The target was a response regulatory domain-containing protein from an unclassified Bosea.

Target sequence: MSSLVVLVVEDDAMIRMDVVSMIEDAGIEVVEASNADEAILLLESRPEITVVFTDIEMPGSMNGLKLAFAVRDRWPPVTIIIASGRIRPQPDEMPTDVTFLRKPYSEASVMEAVRRAA

Starting nanobody, numbered sequentially along the chain: QVQLVESGGGLVQTGDSLRLSCAASGRTSSIRGMGWFRQAPGKERELVAAITASGSSTYYADFAKGRFTISRDNAKNMLYLRMSSLKPEDTAVYYCAAKVRGSYFGDIEYWDYWGQGTQVTVSS

Predicted starting complex, target first:
């Protein structure tokens, strides 16, 4: 049985560190990426990744919502958690079967979302 | 409780390198994060760099990126800050700090233990 491995995608280094640390404290393996391009490379090289936790509001060639669609298309078993501070996408603007978290999220809400993905 | 003792500060020239060390003792298993802060005269204490207890994630303030490296030796309960390309504006008292919660790294109120500080002075 594969273990839970969470890819955290967040461009803000402090927010990323907080989320990574929250998840690791629960004994769950975490891989981090600072943008969507890095996240795609990790997904291609690390088949053990089972959850993607991504911020929508990221600069670069691909935002977190576009990343979520790419993940659903290319890695359909992977569970997707989307976080946003200012924007709540409509359900038809998101891939199917995603969990949405509104920033500022608490440690409890992050861990609930991650545990449900298990 | 946790005790933190810094060492390695001193007077150096612009462009020099310096390594700060911090020895942690006591209930070190409770530590979920460690970091270095600095405080120049008349300024607020500011985060320089942070690292998770596992060493899996690091953070650097903008002024530290590319010049400073934080690392940890968990077997020895040591935290390090390697500083290179030092500038006069890096002159400050540097503090080792530790936290027992694995979140809120950017909130100074959530840093539980502090060393006494070590002076770094960079002359032009």
């Amino acid at each position: 049985m594969s273990s839970l491995v969470v890819l955290v995608v967040e461009d803000d280094a402090m927010i990323r560190m907080d989320v990574v640390s929250m998840i690791e404290d629960a004994g769950i393996e975490v891989v981090e990426a600072s943008n969507a391009d890095e996240a795609i490379l990790l997904l291609e090289s690390r088949p053990e990744i089972t959850v993607v936790f991504t911020d929508i509001e990221m600069p670069g060639s691909m935002n977190g919502l576009k990343l979520a669609f790419a993940v659903r298309d290319r890695w359909p078993p992977v569970t997707i958690i989307i976080a946003s501070g200012r924007i709540r996408p409509q359900p038809d603007e998101m891939p199917t079967d995603v969990t949405f978290l509104r920033k500022p999220y608490s440690e409890a809400s992050v861990m609930e979302a991650v545990r449900r993905a298990a | 409780q946790v005790q933190l003792v810094e060492s390695g500060g001193g007077l150096v020239q612009t462009g020099d390198s310096l390594r700060l060390s911090c020895a942690a003792s006591g209930r070190t298993s409770s530590i979920r994060g460690m970091g270095w802060f600095r405080q120049a005269p008349g300024k607020e204490r500011e985060l320089v760099a942070a690292i998770t207890a596992s060493g899996s994630s690091t953070y650097y303030a903008d002024f530290a990126k590319g010049r400073f490296t934080i690392s940890r030796d968990n077997a020895k309960n040591m935290l390090y800050l390697r500083m290179s390309s030092l500038k006069p504006e890096d002159t400050a008292v540097y503090y080792c700090a530790a936290k027992v919660r694995g979140s809120y790294f950017g909130d100074i109120e959530y840093w539980d233990y502090w060393g006494q500080g070590t002076q770094v002075t960079v002359s032009s």

All structures and binding effects described here were computed rather than measured.

## Variant 1: CDR1 and CDR2

R32→K + Y59→N was flagged for a large predicted loss of affinity. The binder's R32 had formed a salt bridge with target D25, while its Y59 ring lay against target A13 and M14. No reliable pose emerged. A small polar amide plausibly suited that nonpolar patch poorly, though either edit could have been responsible. The starting sequence remained the working design.

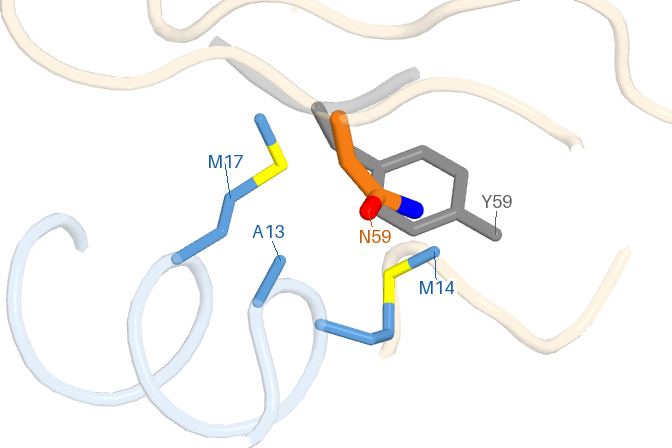
Y59→N beside target A13, M14 and M17, with the old side chain gray, the new one orange and target residues blue. The close-ups each come from a single predicted structure, whose polar contacts are dashed; the text counts only contacts that most of the models share.

## Variant 2: the CDR2 turn

The A53→G + S54→R variant looked like an improvement in predicted binding, and became the working design. Previously, binder S54 had hydrogen-bonded to target E24 and A53 had made no lasting contact. Now G53, R54 and S56 all bonded to E24 through their backbones, T52 added another hydrogen bond, and R54 also rested against it. Glycine's flexibility may have helped the loop wrap around the carboxylate.

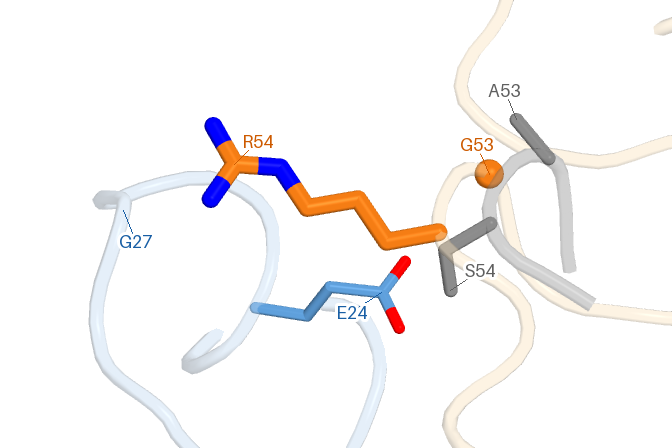
S54→R and A53→G near target E24 and G27.

## Variant 3: two arginines

The effect of R32→K + R54→S on predicted binding, judged against the working design, was a reduction, and neither edit was kept. Binder K32 still touched target D25, but without the salt bridge. S54 hydrogen-bonded to target E24, yet the bonds gained by binder T52, G53 and S56 disappeared. Glycine alone therefore seemed insufficient to organize the loop.

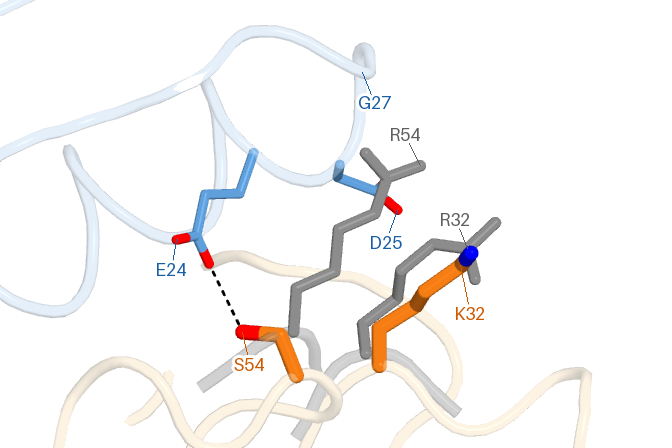
R54→S and R32→K with target E24, D25 and G27.

## Variant 4: CDR2 and CDR3

A50→Y + G53→Y + R54→H + G106→V was flagged for a steep fall in predicted affinity and was dropped. Binder A50 had sat against target M17, G53 and R54 had held target E24, and G106 had grazed target M14. Enlarging three small residues together may have crowded the interface, but without a dependable pose the cause remained uncertain.

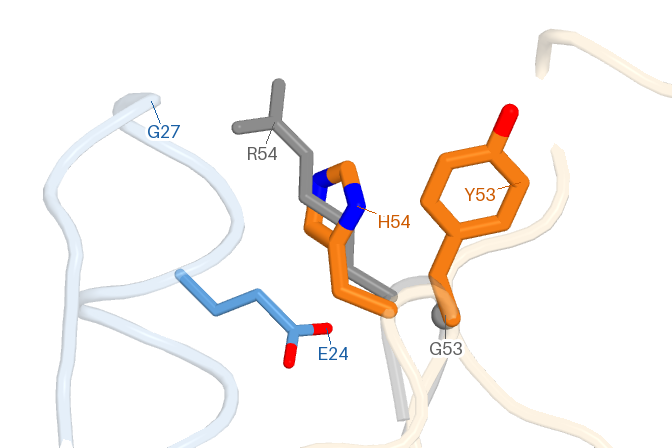
R54→H and G53→Y, laid onto the earlier design's pose, near target E24 and G27.

## Variant 5: all three loops

The R32→K + G53→S + R54→S + F105→L variant looked like a long step backward in modelled binding, and was discarded. It altered the binder's contacts with target D25 and E24, and removed the F105 ring from target M17 and S21. No trustworthy pose was found, so the edits' contributions could not be separated.

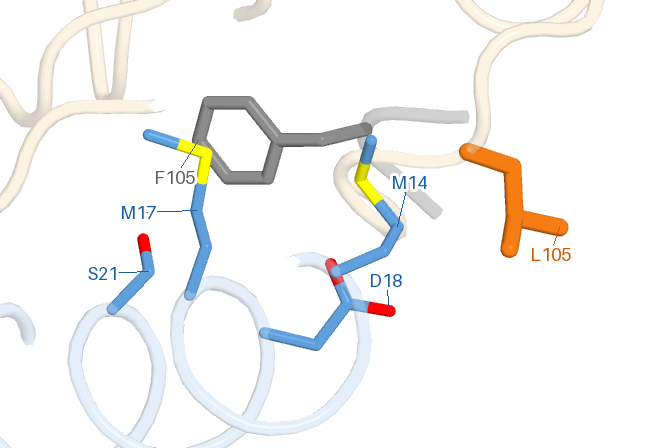
F105→L, laid onto the earlier design's pose, with target M14, M17, D18 and S21.

## Variant 6: CDR1 and CDR3

The predicted effect of S29→F + S103→P + Y110→R on binding was an improvement, and all three edits entered the working design. Binder S103 had only brushed target D18 and M22, whereas proline settled against M22. Its ring offered nonpolar surface and may have stiffened CDR3. Binder positions 29 and 110 made no lasting target contact before or after, so proline was the likeliest contributor, though an unproven one.

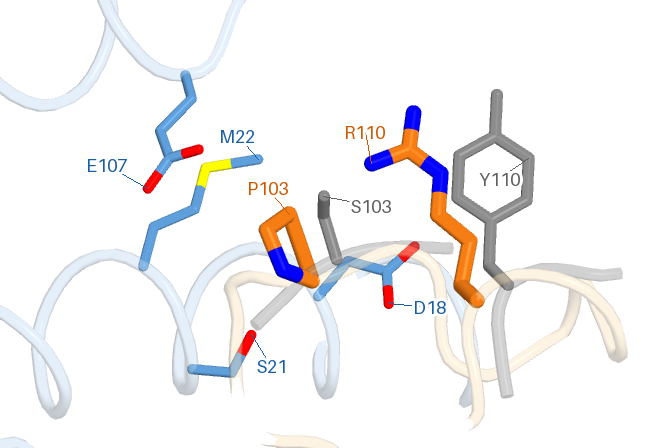
S103→P and Y110→R with target D18, S21, M22 and E107.

## Variant 7: position 54 and CDR3

R54→S + P103→S + F105→L + G106→S was flagged for a large computed loss of affinity and was set aside. Binder S103 and L105 made no stable contact, giving up the packing on target M22, M17 and S21. The pose shifted, and binder T52 and G53 released target E24. A new salt bridge from binder R32 to target E107 apparently could not compensate.

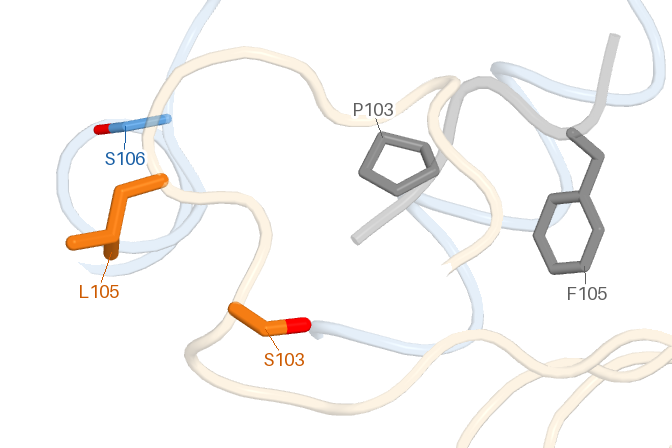
F105→L and P103→S, with the old binder laid onto the new pose, beside target S106.

## Variant 8: two tyrosines

The Y59→R + Y104→F variant looked much weaker in predicted binding, and was not retained. Binder R59 still reached target M14 and M17 but lost A13, and binder G102 lost its backbone bond to target D25. F104 preserved tyrosine's backbone bond to target D18. Placing a charge on a nonpolar patch may have been costly, but these modest changes did not fully explain so large a drop.

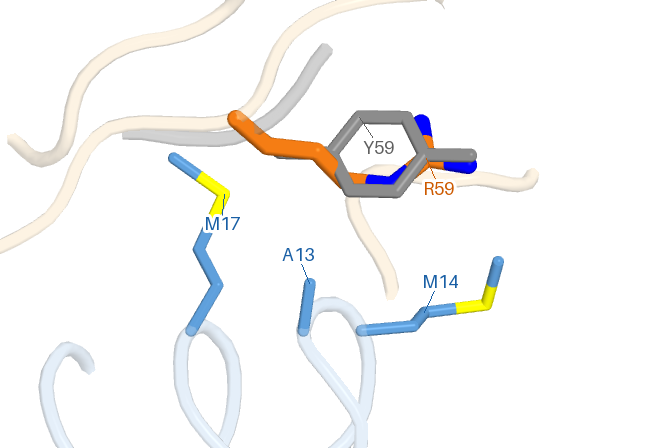
Y59→R against target A13, M14 and M17.

## Variant 9: CDR2 and CDR3

The effect of R54→I + S56→G + Y104→F + G106→I, relative to the working design, was a large reduction in predicted binding, and the edits were dropped. Binder F104 and I106 gained packing on target M22 and M14, respectively. However, binder positions 52, 53, 54 and 56 all lost their hydrogen bonds to target E24. Extra hydrophobic contact seemed a poor exchange for the carboxylate's partners.

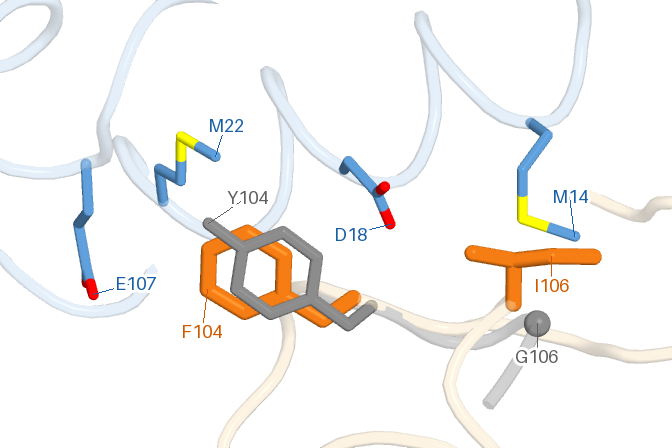
Y104→F and G106→I among target M14, D18, M22 and E107.

## Variant 10: positions 51, 54, 102 and 106

I51→V + R54→K + G102→P + G106→A was flagged for a predicted affinity loss and went no further. Binder K54 still lay against target E24 but lacked arginine's hydrogen bonds to it and to the backbone of target I28, suggesting that positive charge alone was insufficient. Proline has no backbone NH, and binder P102 lost glycine's bond to target D25. Binder A106 gained packing on target M14, while V51 remained peripheral.

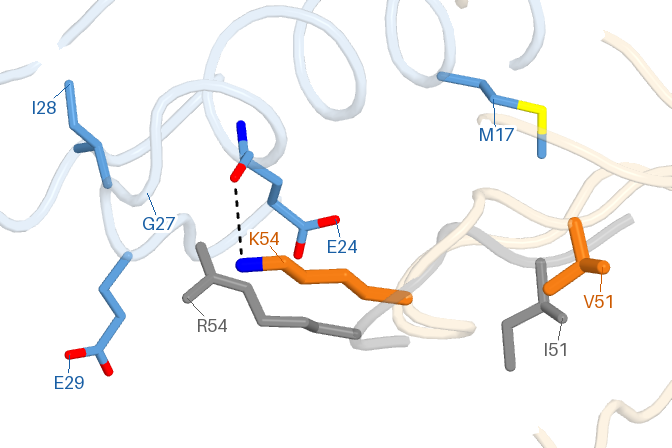
R54→K and I51→V with target M17, E24, G27, I28 and E29.

## Variant 11: CDR2 and position 104

The I51→M + T52→L + R54→Y + Y104→R variant looked like a step backward in computed binding, so the working design stood. Binder L52 packed against target M17 and V20 but had no hydroxyl for target E24, which Y54 only skimmed. New backbone bonds from binder S56 and S57 to target E32 may have softened the loss. Binder R104 kept the backbone bond to target D18.

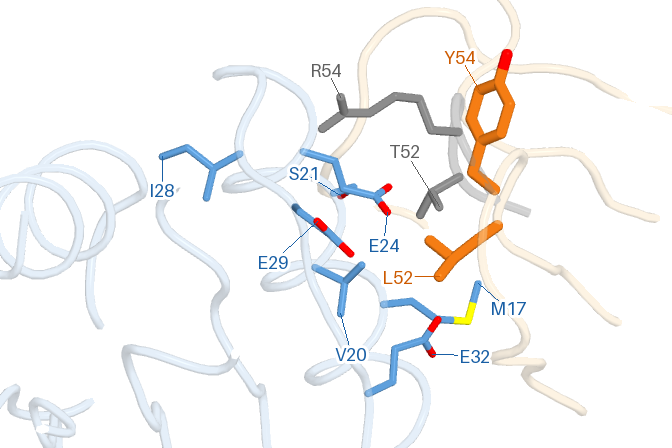
T52→L and R54→Y with target M17, V20, S21, E24 and E32.

## Variant 12: positions 54, 58, 59 and 106

The predicted effect of R54→N + T58→V + Y59→V + G106→Y on binding was a sharp reduction, and none was carried forward. Binder V59 still covered target A13, M14 and M17, and Y106 added packing on target M14 and D18. Yet binder N54 lost steady contact and T52 let go of target E24. As in variant 9, gains around CDR3 apparently failed to offset a disrupted CDR2.

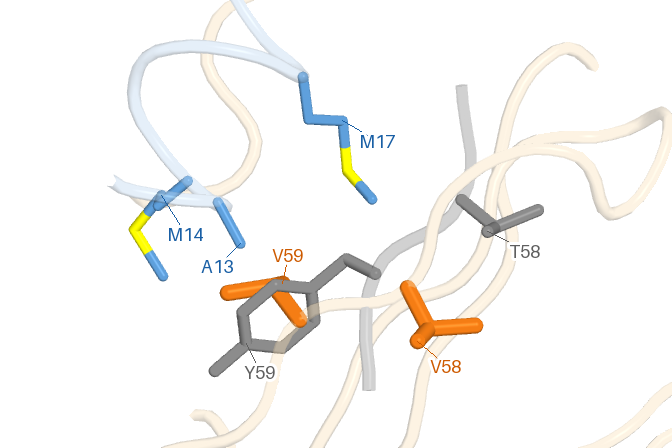
Y59→V and T58→V beside target A13, M14 and M17.

## Variant 13: all three loops

R32→K + T52→S + G53→S + F105→M was flagged as roughly neutral for predicted affinity, leaving the working design unchanged. Both new serines maintained the hydrogen bonds to target E24, and binder K32 touched target D25, as arginine by then did, without a salt bridge. Binder M105 retained target M17 but lost S21 and the D18 bond. Binder P103 reaching S21, and R101 pairing with target E107, may have balanced this.

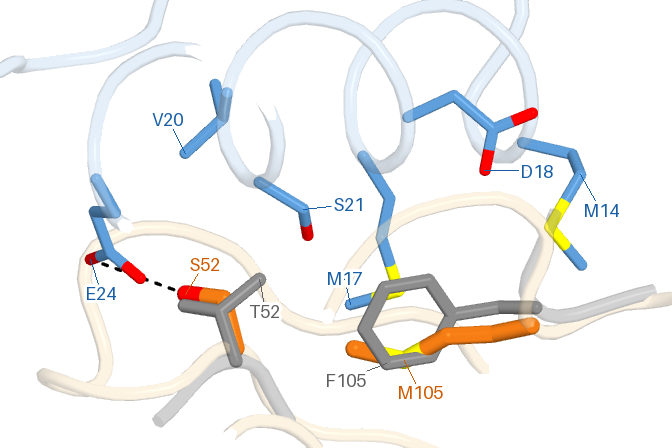
F105→M and T52→S with target M14, M17, D18, S21 and E24.

## Variant 14: position 32 and CDR2

The R32→S + G55→S + S57→G + T58→I variant looked like an advance in predicted binding, and became the working design. Binder S32 hydrogen-bonded to target D25, where arginine had merely packed. G57 surrendered serine's packing and its bond to target E32, but the I58 backbone took up E32, perhaps helped by the flexible glycine beside it. Binder R101 gained a salt bridge with target E107, while S55 stayed marginal.

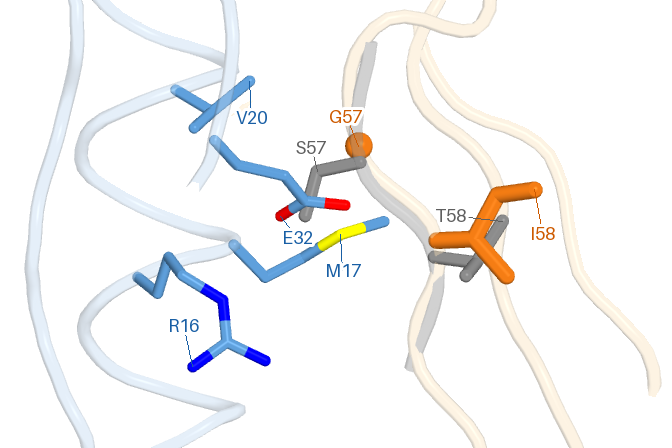
S57→G and T58→I near target R16, M17, V20 and E32.

## Variant 15: positions 53 and 58

The effect of G53→Y + I58→N on modelled binding, compared with the working design, was a reduction, and both edits were discarded. Binder Y53 and N58 kept their backbone bonds to target E24 and E32, so the contacts did not explain the result. Loop strain, or the loss of isoleucine's preference for an extended backbone, remained possibilities.

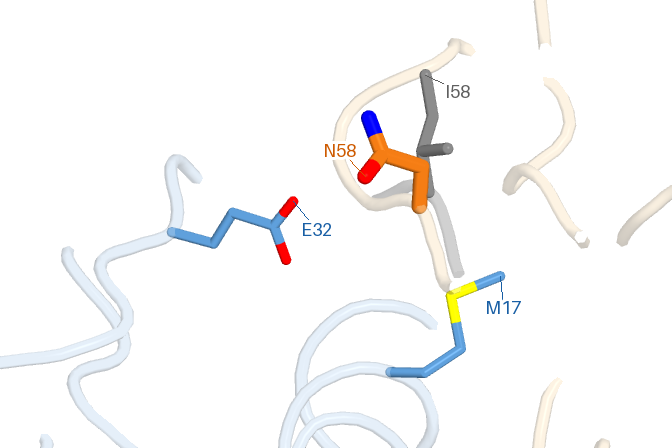
I58→N beside target M17 and E32.

## Variant 16: three hydroxyl residues

S32→Y + T52→S + S56→H was flagged for a large predicted affinity loss and was not adopted. Binder Y32 lost touch with target D25, and H56 with target E24 and V30. Binder positions 52 to 54 also lost bonds to E24, and I58 released target E32. Because S52 had held E24 in variant 13, the bulkier replacements were the likelier cause.

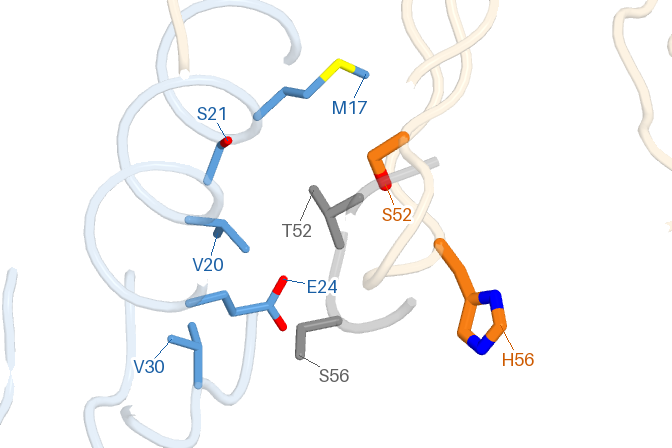
T52→S and S56→H with target M17, V20, S21, E24 and V30.

## Variant 17: CDR2 and position 105

The T52→H + S56→H + G57→Y + F105→I variant looked far poorer in predicted binding, and was dropped. It replaced two binder hydroxyls that had held target E24, enlarged a glycine close to the target, and removed the ring lying on target M17. Crowding was plausible, but there was no credible pose to confirm it.

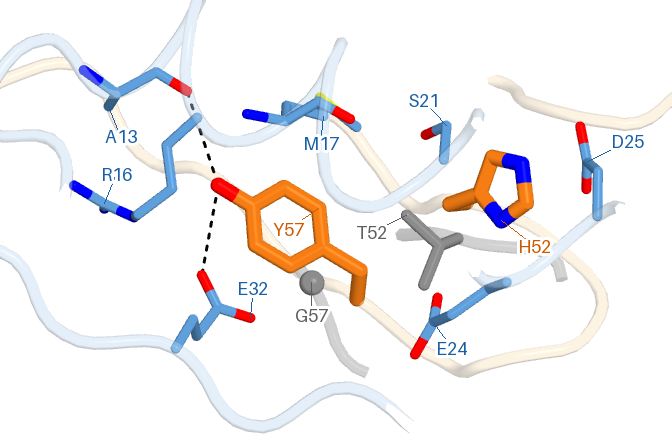
G57→Y and T52→H with target A13, R16, M17, S21, E24 and E32.

## Variant 18: positions 32, 51 and 55

The predicted effect of S32→E + I51→L + S55→L on binding was a large reduction, and the working design stayed as it was. Binder E32 put a negative charge beside target D25, where serine had offered a hydrogen bond. Binder positions 51 and 55 had little target contact before or after, making repulsion the most plausible explanation.

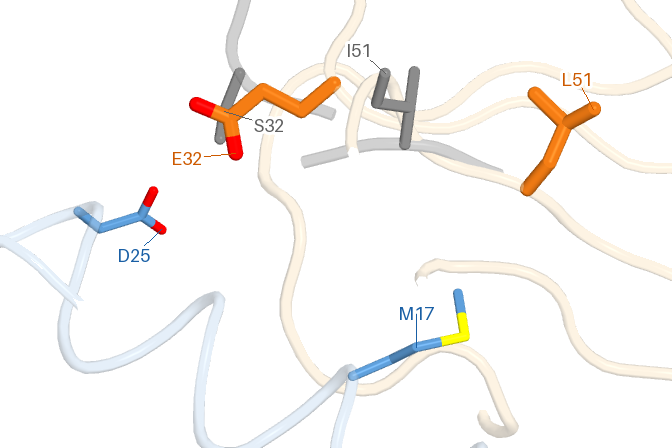
S32→E and I51→L near target M17 and D25.

## What the predictions favored

Variant 14 was the best design overall, with a confidently modelled interface and far better predicted binding than the start. It combined S29→F + R32→S + A53→G + S54→R + G55→S + S57→G + T58→I + S103→P + Y110→R.

Final sequence: QVQLVESGGGLVQTGDSLRLSCAASGRTFSISGMGWFRQAPGKERELVAAITGRSSGIYYADFAKGRFTISRDNAKNMLYLRMSSLKPEDTAVYYCAAKVRGPYFGDIERWDYWGQGTQVTVSS

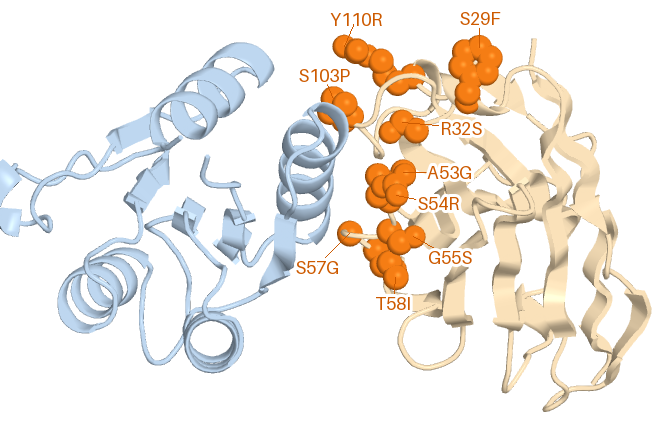
The final complex, with the target pale blue, the binder pale orange and side chains that differ from the start as orange spheres.

The predictions favored surrounding the target's helical E24 with hydrogen bonds from CDR2. This called for small hydroxyl residues at binder positions 52 and 56, glycine or perhaps serine at 53, and arginine at 54. Every variant that replaced R54 fared worse, although always alongside other edits. Nearby, the binder's G57 and I58 accompanied a backbone bond to target E32.

The target's methionines were best served by nonpolar surfaces: binder Y59 over A13, M14 and M17, P103 on M22, and F105 on M17 and S21, where methionine also appeared tolerable. Among the remaining acids, target D18 took backbone bonds from binder Y104 and F105, target D25 bonded to binder S32 and G102, and target E107 paired with binder R101.

The predictions argued against a negative charge at binder position 32, bulky residues at 52 or 56, polar or charged replacements at 59, and hydrophobic contact gained at 106 while the hydrogen bonds to target E24 were given up.